The surface that the binder covers on the DMP19 C-terminal domain-containing protein of Mycetocola reblochoni is built from helices and adjoining loops. It combines a patch of nonpolar side chains with many polar and acidic ones, and a 73-residue minibinder lies across it.

Target sequence: MSVDTSERIWNRAADFSSPDEAEFRGDAALHRVLVFHGSVMNGGLFEAVRSYAHDEEYPLEAVTEAFGLLGAENVVGVVEAAEREIEELREEHDDEDEDDESQAVWEEAEERVNGRYPLDDTDLERLLEAALIADPELFAPVAD

Starting binder: NVQLLIHYLRNKLGFLSRYEREDRREVEKLMRQLEEFMRNRGFELTEEQKEELEEIKKEVEKILEEIEERRRQ

Computed backbone of the complex, before any changes:
């Protein structure tokens, strides 16, 4: 499979305005992964998980399913663990509490969670390449 | 990719709007990110993308006005 083919599939998915523009379920999954990954790269995993937990268009469940479809089960586990940790923290320390002790707990959790995200852009490119080789039917064809 | 950055900015607005509406520093940081993005990459934007960013900016301004009104009370 050529690098040019995977690059075209990547760029096509990145340019969607919503997952509904995707013709094939692999394209929709890639779009969701790129959106989530971009949020992690810009603001960290902690922020991304909190943000997408309640998102109507990119609900976290759809994001983790998309990672799973593309073969990134380790990422699914990391995201789900982060979600559980954030929920447990919210139950013990309301994120609206302004006292120093609560702020320190939230800041420490953010640093810890952010450190667990295992992918950079190169890893994600390789994930797409592998998925394209293993199951090219997940993705709409690209023109020559 | 400009569309992925727009998704990030939209998502961050949603998060701040629901969870950190009183955090002036974070909301002002989002405003600065928007302004920097429009300044530095505005030439790359379609008209639809420009409209989306203006909508985001208006919502951020609204949140900042709400914060200022609370402080005067």
């Amino acid at each position: 499979m050529s690098v040019d083919t995977s690059e075209r599939i990547w760029n096509r998915a990145a340019d969607f305005s919503s997952p509904d523009e995707a013709e094939f379920r692999g394209d929709a999954a890639l779009h969701r992964v790129l959106v989530f990954h971009g949020s992690v790269m810009n603001g960290g995993l902690f922020e991304a998980v909190r943000s997408y937990a309640h998102d109507e268009e990119y609900p976290l469940e759809a994001v983790t399913e998309a990672f799973g479809l593309l073969g990134a089960e380790n990422v699914v586990g990391v995201v789900e663990a982060a979600e559980r940790e954030i929920e447990e923290l919210r139950e013990e320390h309301d994120d609206e509490d302004e006292d120093d002790e609560s702020q320190a707990v939230w800041e420490e959790a953010e640093e810890r969670v952010n450190g667990r995200y295992p992918l950079d852009d190169t890893d994600l490119e390789r994930l797409l390449e592998a998925a394209l080789i293993a199951d090219p039917e997940l993705f709409a064809p690209v023109a020559d | 990719n400009v569309q992925l950055l727009i998704h990030y900015l939209r998502n961050k607005l949603g998060f701040l709007s629901r969870y950190e509406r009183e955090d002036r520093r974070e909301v002002e940081k989002l405003m600065r990110q928007l302004e920097e993005f429009m300044r530095n990459r505005g030439f790359e934007l379609t008209e639809e993308q420009k409209e989306e960013l203006e909508e985001i900016k208006k919502e951020v301004e609204k949140i900042l006005e709400e914060i200022e009104e609370r402080r005067r009370q």

The structures and binding outcomes that follow all come from computational prediction, and none has been measured in the laboratory.

The binder meets the target mainly through its first helix. Binder L4 rests on target A14, L34 and V35, binder H7 and Y8 lie farther along the same face, and binder N11, F15 and Y19 line the stretch from target R50 to D55. Each variant is made from the best design so far and compared with it, and every substitution is in the binder.

## Variant 1: K12R

The computed result for K12R is tighter binding to the target. The lysine, in the first helix, only grazes target E47. Arginine lies against E47, forms a salt bridge with it and hydrogen-bonds to target S51. Its broad guanidinium group can serve several acceptors at once, which probably outweighs the loss of contacts between binder H7 and target Y58 and between binder N11 and target S51. K12R is carried forward.

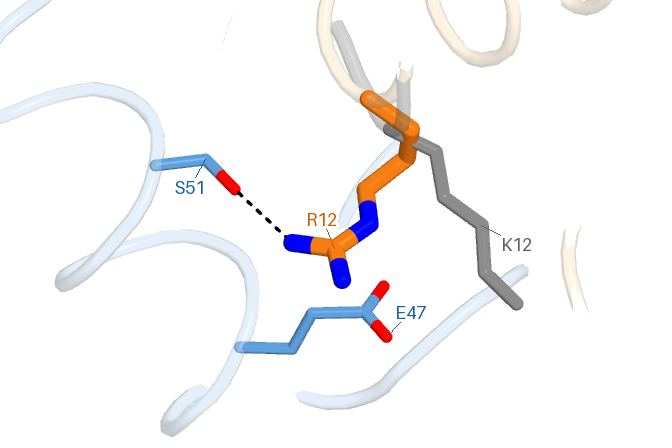
K12R beside target E47 and S51, with the old side chain in gray, the new one in orange and target residues in blue. Throughout, dashed lines are the polar contacts of just the one model drawn; only those that persist from model to model count as bonds in the text.

## Variant 2: N1H+E20N

Against the best design so far, N1H+E20N is predicted to make a poorer binder. At the amino terminus, histidine keeps the asparagine's contacts with target A14 and D15 and adds a hydrogen bond to target N11. In the loop after the first helix, E20 forms a salt bridge with target R50, although it sits near the like-charged target D95; asparagine finds no lasting partner. The lost bridge is a plausible cause, but the two substitutions cannot be judged separately.

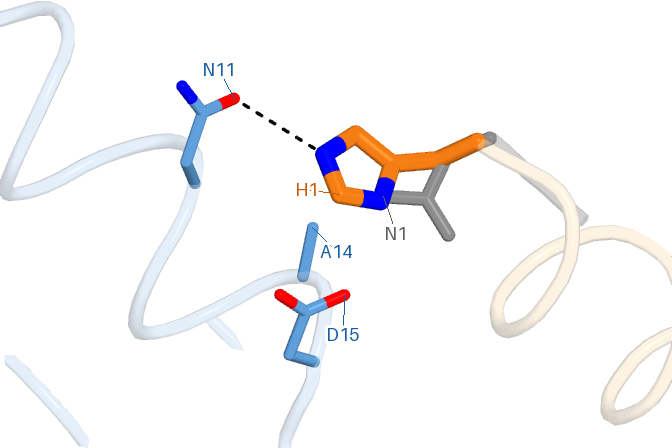
N1H with target N11, A14 and D15.

## Variant 3: Y8R

In the Y8R variant, the predicted association is far weaker than in the best design so far. The tyrosine lies against target S39 and N42 and, in the current design, hydrogen-bonds to target E47. With arginine, the binder cannot be placed reliably. A flexible, charged chain seems a poor replacement for the flat ring, even with an acid nearby.

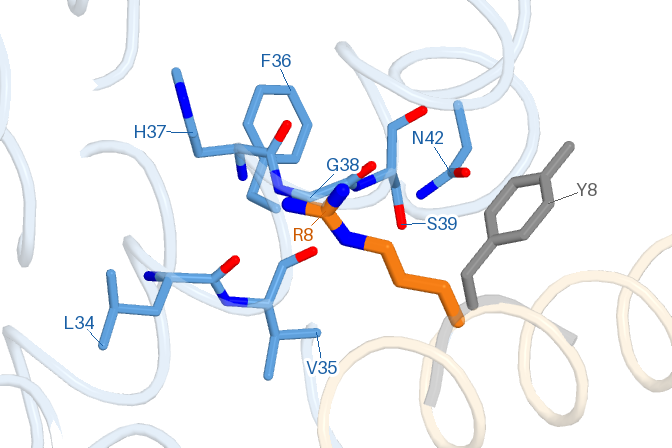
Y8R, overlaid on the earlier design's pose, near target V35, S39 and N42.

## Variant 4: R10A

For R10A, the computation gives far weaker binding. This first-helix arginine only brushes target S17 and E57, yet the alanine variant has no dependable docked position. Such light contacts do not explain the loss, though a positive charge may matter near so acidic a surface.

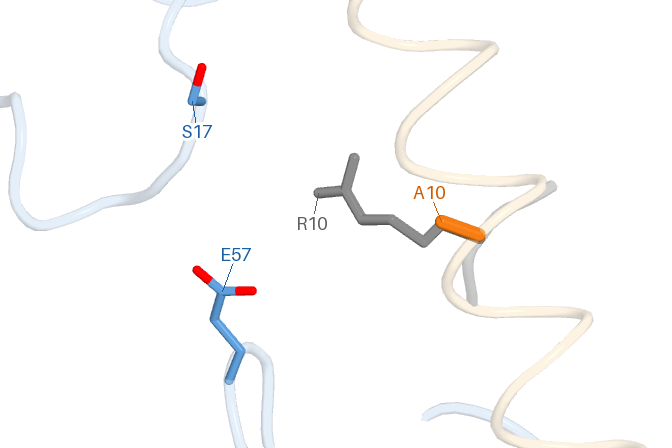
R10A, overlaid on the earlier design's pose, with target S17 and E57.

## Variant 5: H7F

H7F is predicted to leave the binder much poorer than the best design so far. The histidine nestles against target S17, H31 and V35 and hydrogen-bonds to the backbone of target F16. With phenylalanine, the arrangement of the complex becomes uncertain. The new ring is larger and has no nitrogen to make that bond, so either fit or polarity could be responsible.

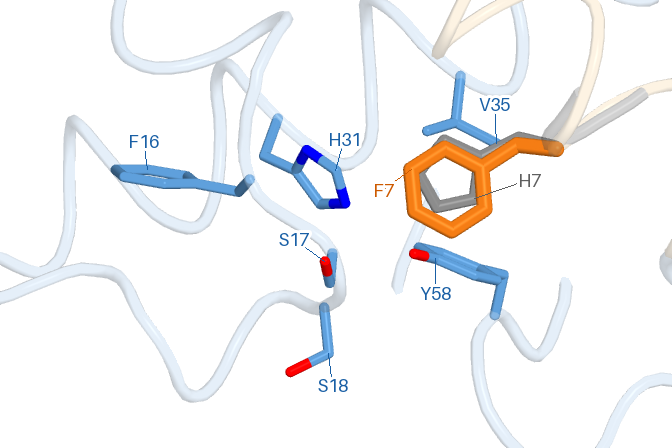
H7F, overlaid on the earlier design's pose, among target F16, S17, H31 and V35.

## Variant 6: F15S

With F15S, the modelled interaction is weaker. The phenylalanine ring covers target S51 and H54, whereas serine reaches only S51. The salt bridge from binder E20 to target R50 also disappears. The small side chain probably leaves too much of this surface uncovered.

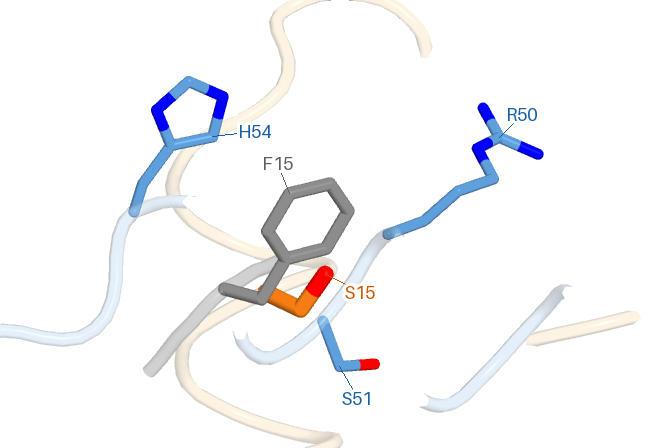
F15S with target R50, S51 and H54.

## Variant 7: R12Q+R18E

The calculation for R12Q+R18E gives weaker binding. Glutamine still touches and hydrogen-bonds to target E47, but gives up the salt bridge and the bond to target S51, which binder N11 takes back. Near the end of the helix, R18 pairs with target E56, while glutamate there holds no stable contact. Both substitutions remove positive charge facing an acid, so either or both may be responsible.

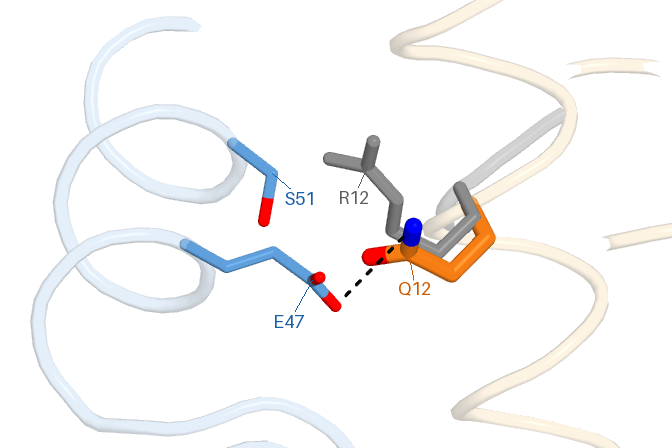
R12Q with target E47 and S51.

## Variant 8: Y8I+N11G

Relative to the best design so far, Y8I+N11G is expected to be a much poorer binder. Isoleucine lacks the ring that meets target S39 and N42 and the hydroxyl that bonds to target E47. Glycine removes the side chain that touches target Y52 and hydrogen-bonds to target D55, and it tends to destabilize helices. No trustworthy complex emerges, and the loss cannot be assigned to one substitution.

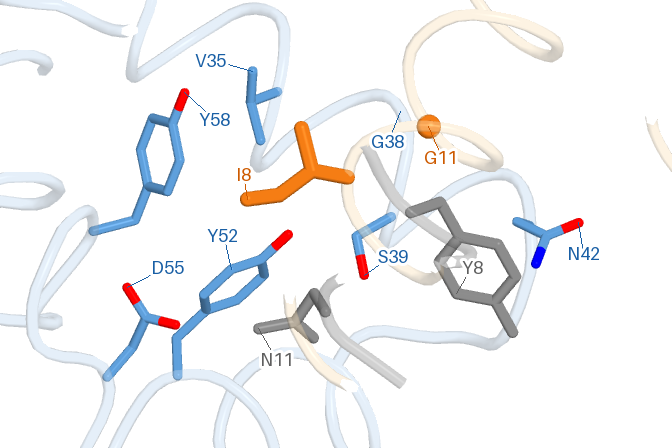
Y8I+N11G, overlaid on the earlier design's pose, near target S39, N42, Y52 and D55.

## Variant 9: Y19R

In the Y19R variant, the predicted hold on the target is far weaker. The tyrosine, at the end of the first helix, rests on target H54; with arginine, the binder's placement is unresolved. Ring-to-ring contact may be important here, and a positive charge may also be unwelcome near target R50.

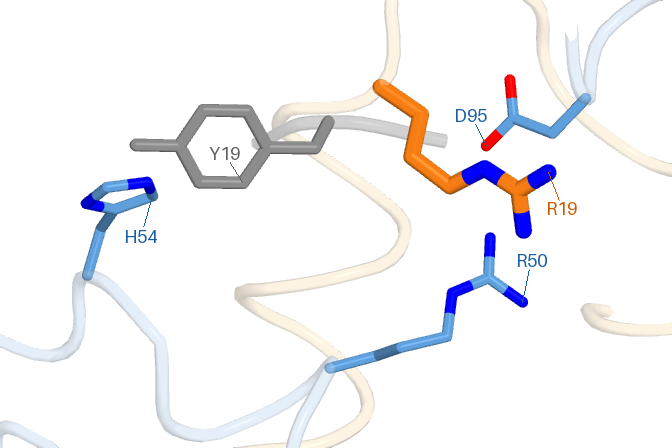
Y19R, overlaid on the earlier design's pose, with target R50, H54 and D95.

## Variant 10: Q3M

Computed binding for Q3M is tighter. The glutamine, early in the first helix, only skims target A14, D15 and F16, whereas methionine settles against D15. Its flexible, nonpolar chain may cover this edge of the site more closely, though so small a change in contacts is only a partial explanation. Q3M is carried forward alongside K12R.

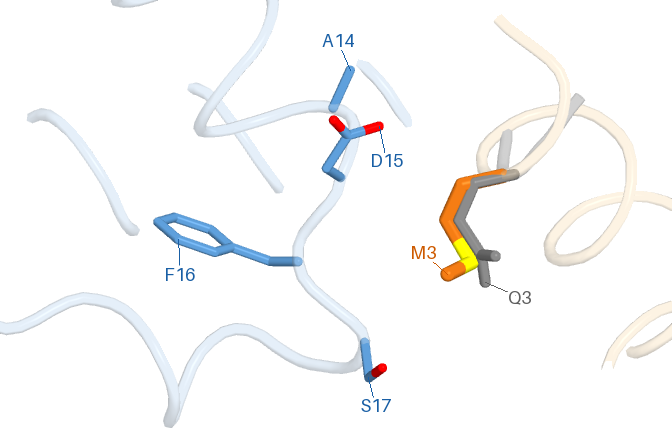
Q3M with target A14, D15, F16 and S17.

## Variant 11: R12N

Against the best design so far, R12N is predicted to give a much poorer binder. Asparagine hydrogen-bonds to target E47 but loses the close packing, the salt bridge and the bond to target S51. Binder E20 also parts from target R50, and new contacts from binder Y19 to target H54 and binder R21 to target E96 do not compensate. Taken with the original lysine, this suggests that position 12 benefits from arginine's combination of reach, charge and hydrogen bonding.

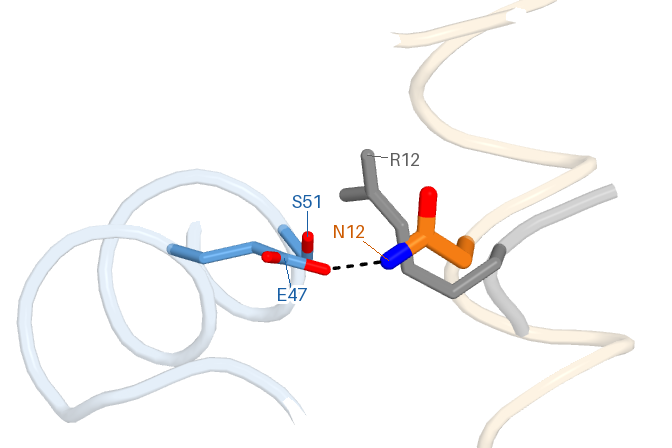
R12N with target E47 and S51.

## Variant 12: N11D

In the N11D variant, the modelled interaction is about as strong as in the best design so far. Aspartate stays against target Y52 and gains a hydrogen bond to it, but loses the bond to target D55 and brings a like charge close to that residue. Binder H7 trades contact with target S17 for target Y58. Gains and losses appear to cancel, and N11 is retained.

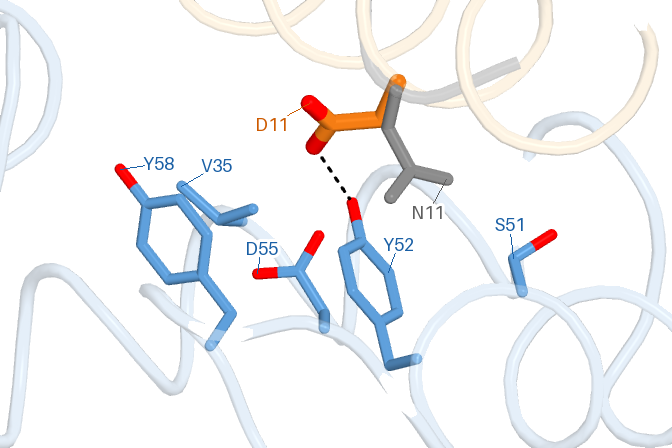
N11D with target Y52, D55 and Y58.

## Variant 13: N11I

The computed outcome for N11I is far weaker binding. In place of the asparagine that touches target Y52 and bonds to target D55 stands a branched hydrocarbon, and no convincing binding mode is found. Since aspartate is tolerated, the position seems to need a side chain that can hydrogen-bond, although isoleucine's shape may also fit badly.

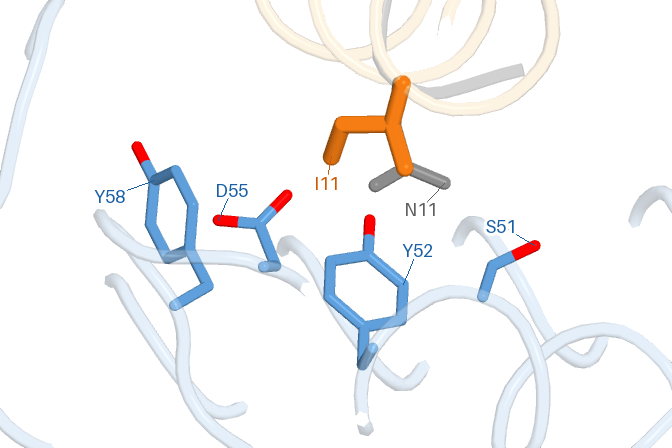
N11I, overlaid on the earlier design's pose, with target S51, Y52, D55 and Y58.

## Variant 14: L5N

L5N is predicted to leave the binder essentially unchanged. Leucine and asparagine alike make only glancing contact with target N42, so this first-helix position probably contributes little to the interface. L5 is retained.

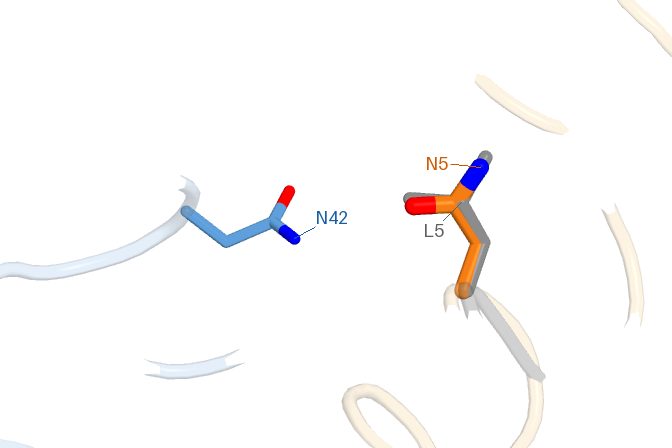
L5N beside target N42.

## Variant 15: N11R+F15Y

In the N11R+F15Y variant, the predicted association is stronger than in the best design so far. Asparagine reaches target Y52 and D55; arginine extends along target V35, Y52, D55 and Y58 and forms salt bridges with D55 and E57. Tyrosine keeps the phenylalanine's contacts in this design, target R50 and S51, and also meets target H54. The bridge from binder R18 to target E56 reappears. A long, positive side chain suits this acidic loop well, but neither substitution is tested alone, so the gain belongs to the pair. Both are carried forward.

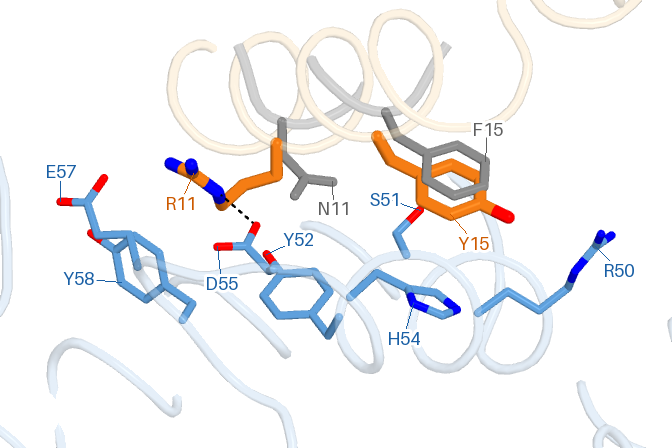
N11R+F15Y with target R50, S51, Y52, H54, D55, E57 and Y58.

## Variant 16: Q33K

For Q33K, computed binding is about the same. The glutamine, in the second helix, lies at the fringe of target N42, and lysine hydrogen-bonds to that residue's backbone. An exposed bond of this kind competes with water and may be worth little. Q33 is retained.

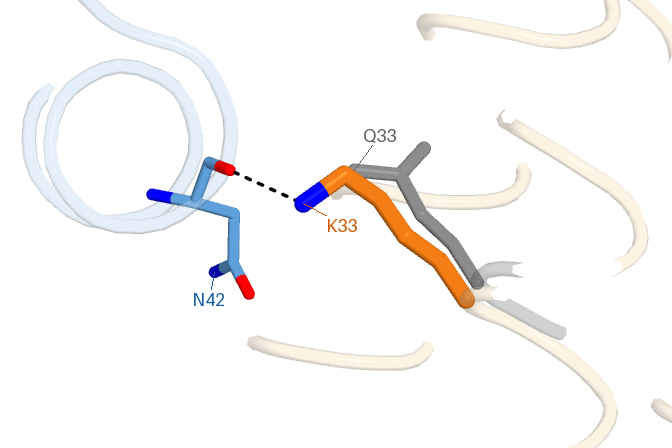
Q33K beside target N42.

## Variant 17: Y15K

Compared with the best design so far, Y15K is expected to be a much poorer binder. Lysine still touches target R50 and S51, but loses target H54 and puts a positive charge next to R50. Elsewhere, the hydrogen bonds from binder Y8 to target E47 and binder R12 to target S51 vanish, as does the contact of binder R11 with target V35. Charge repulsion and the missing ring probably unsettle the helix's fit together.

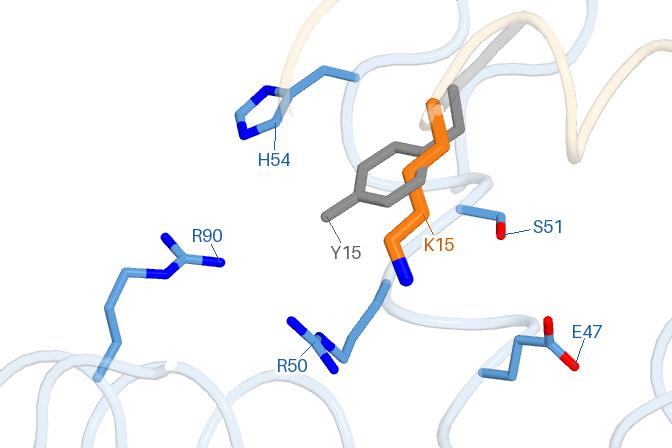
Y15K with target E47, R50, S51 and H54.

## The resulting design

The best design overall is variant 15, which carries Q3M+N11R+K12R+F15Y. It is predicted to bind far better than the starting design, and its interface is modelled with confidence.

Final binder: NVMLLIHYLRRRLGYLSRYEREDRREVEKLMRQLEEFMRNRGFELTEEQKEELEEIKKEVEKILEEIEERRRQ

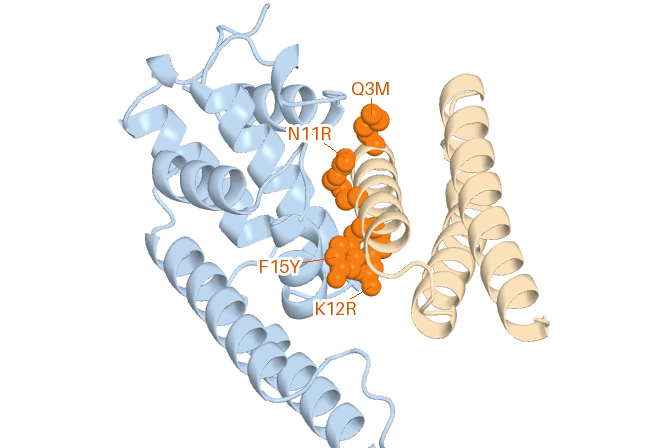
The whole final complex, with the target in pale blue, the binder in pale orange and the side chains that differ from the start as orange spheres.

The predictions favor a binder whose first helix presents positive charges to the target's acids and rings to the surfaces between them. Arginine is preferred at binder position 12, facing target E47 and S51. Position 11 appears to need a polar side chain, and the best design has arginine there, reaching target D55 and E57. Binder R10 is worth keeping, although its role is unexplained.

The favored rings are histidine at binder position 7, against the backbone of target F16; tyrosine at 8, over target S39 and N42; an aromatic residue at 15, across target R50, S51 and H54; and tyrosine at 19, on H54. Methionine is preferred to glutamine at position 3, beside L4, which covers the nonpolar patch but is never varied. The salt bridges of binder R18 and E20 may help, though each is replaced only alongside another substitution. Positions 5 and 33 tolerate the changes tried.

The predictions argue against phenylalanine at 7, isoleucine at 11, a short neutral side chain at 12 and serine at 15. Positive charge needs careful placement even on this acidic target: putting it in place of the ring at 8, 15 or 19 is predicted to weaken binding greatly.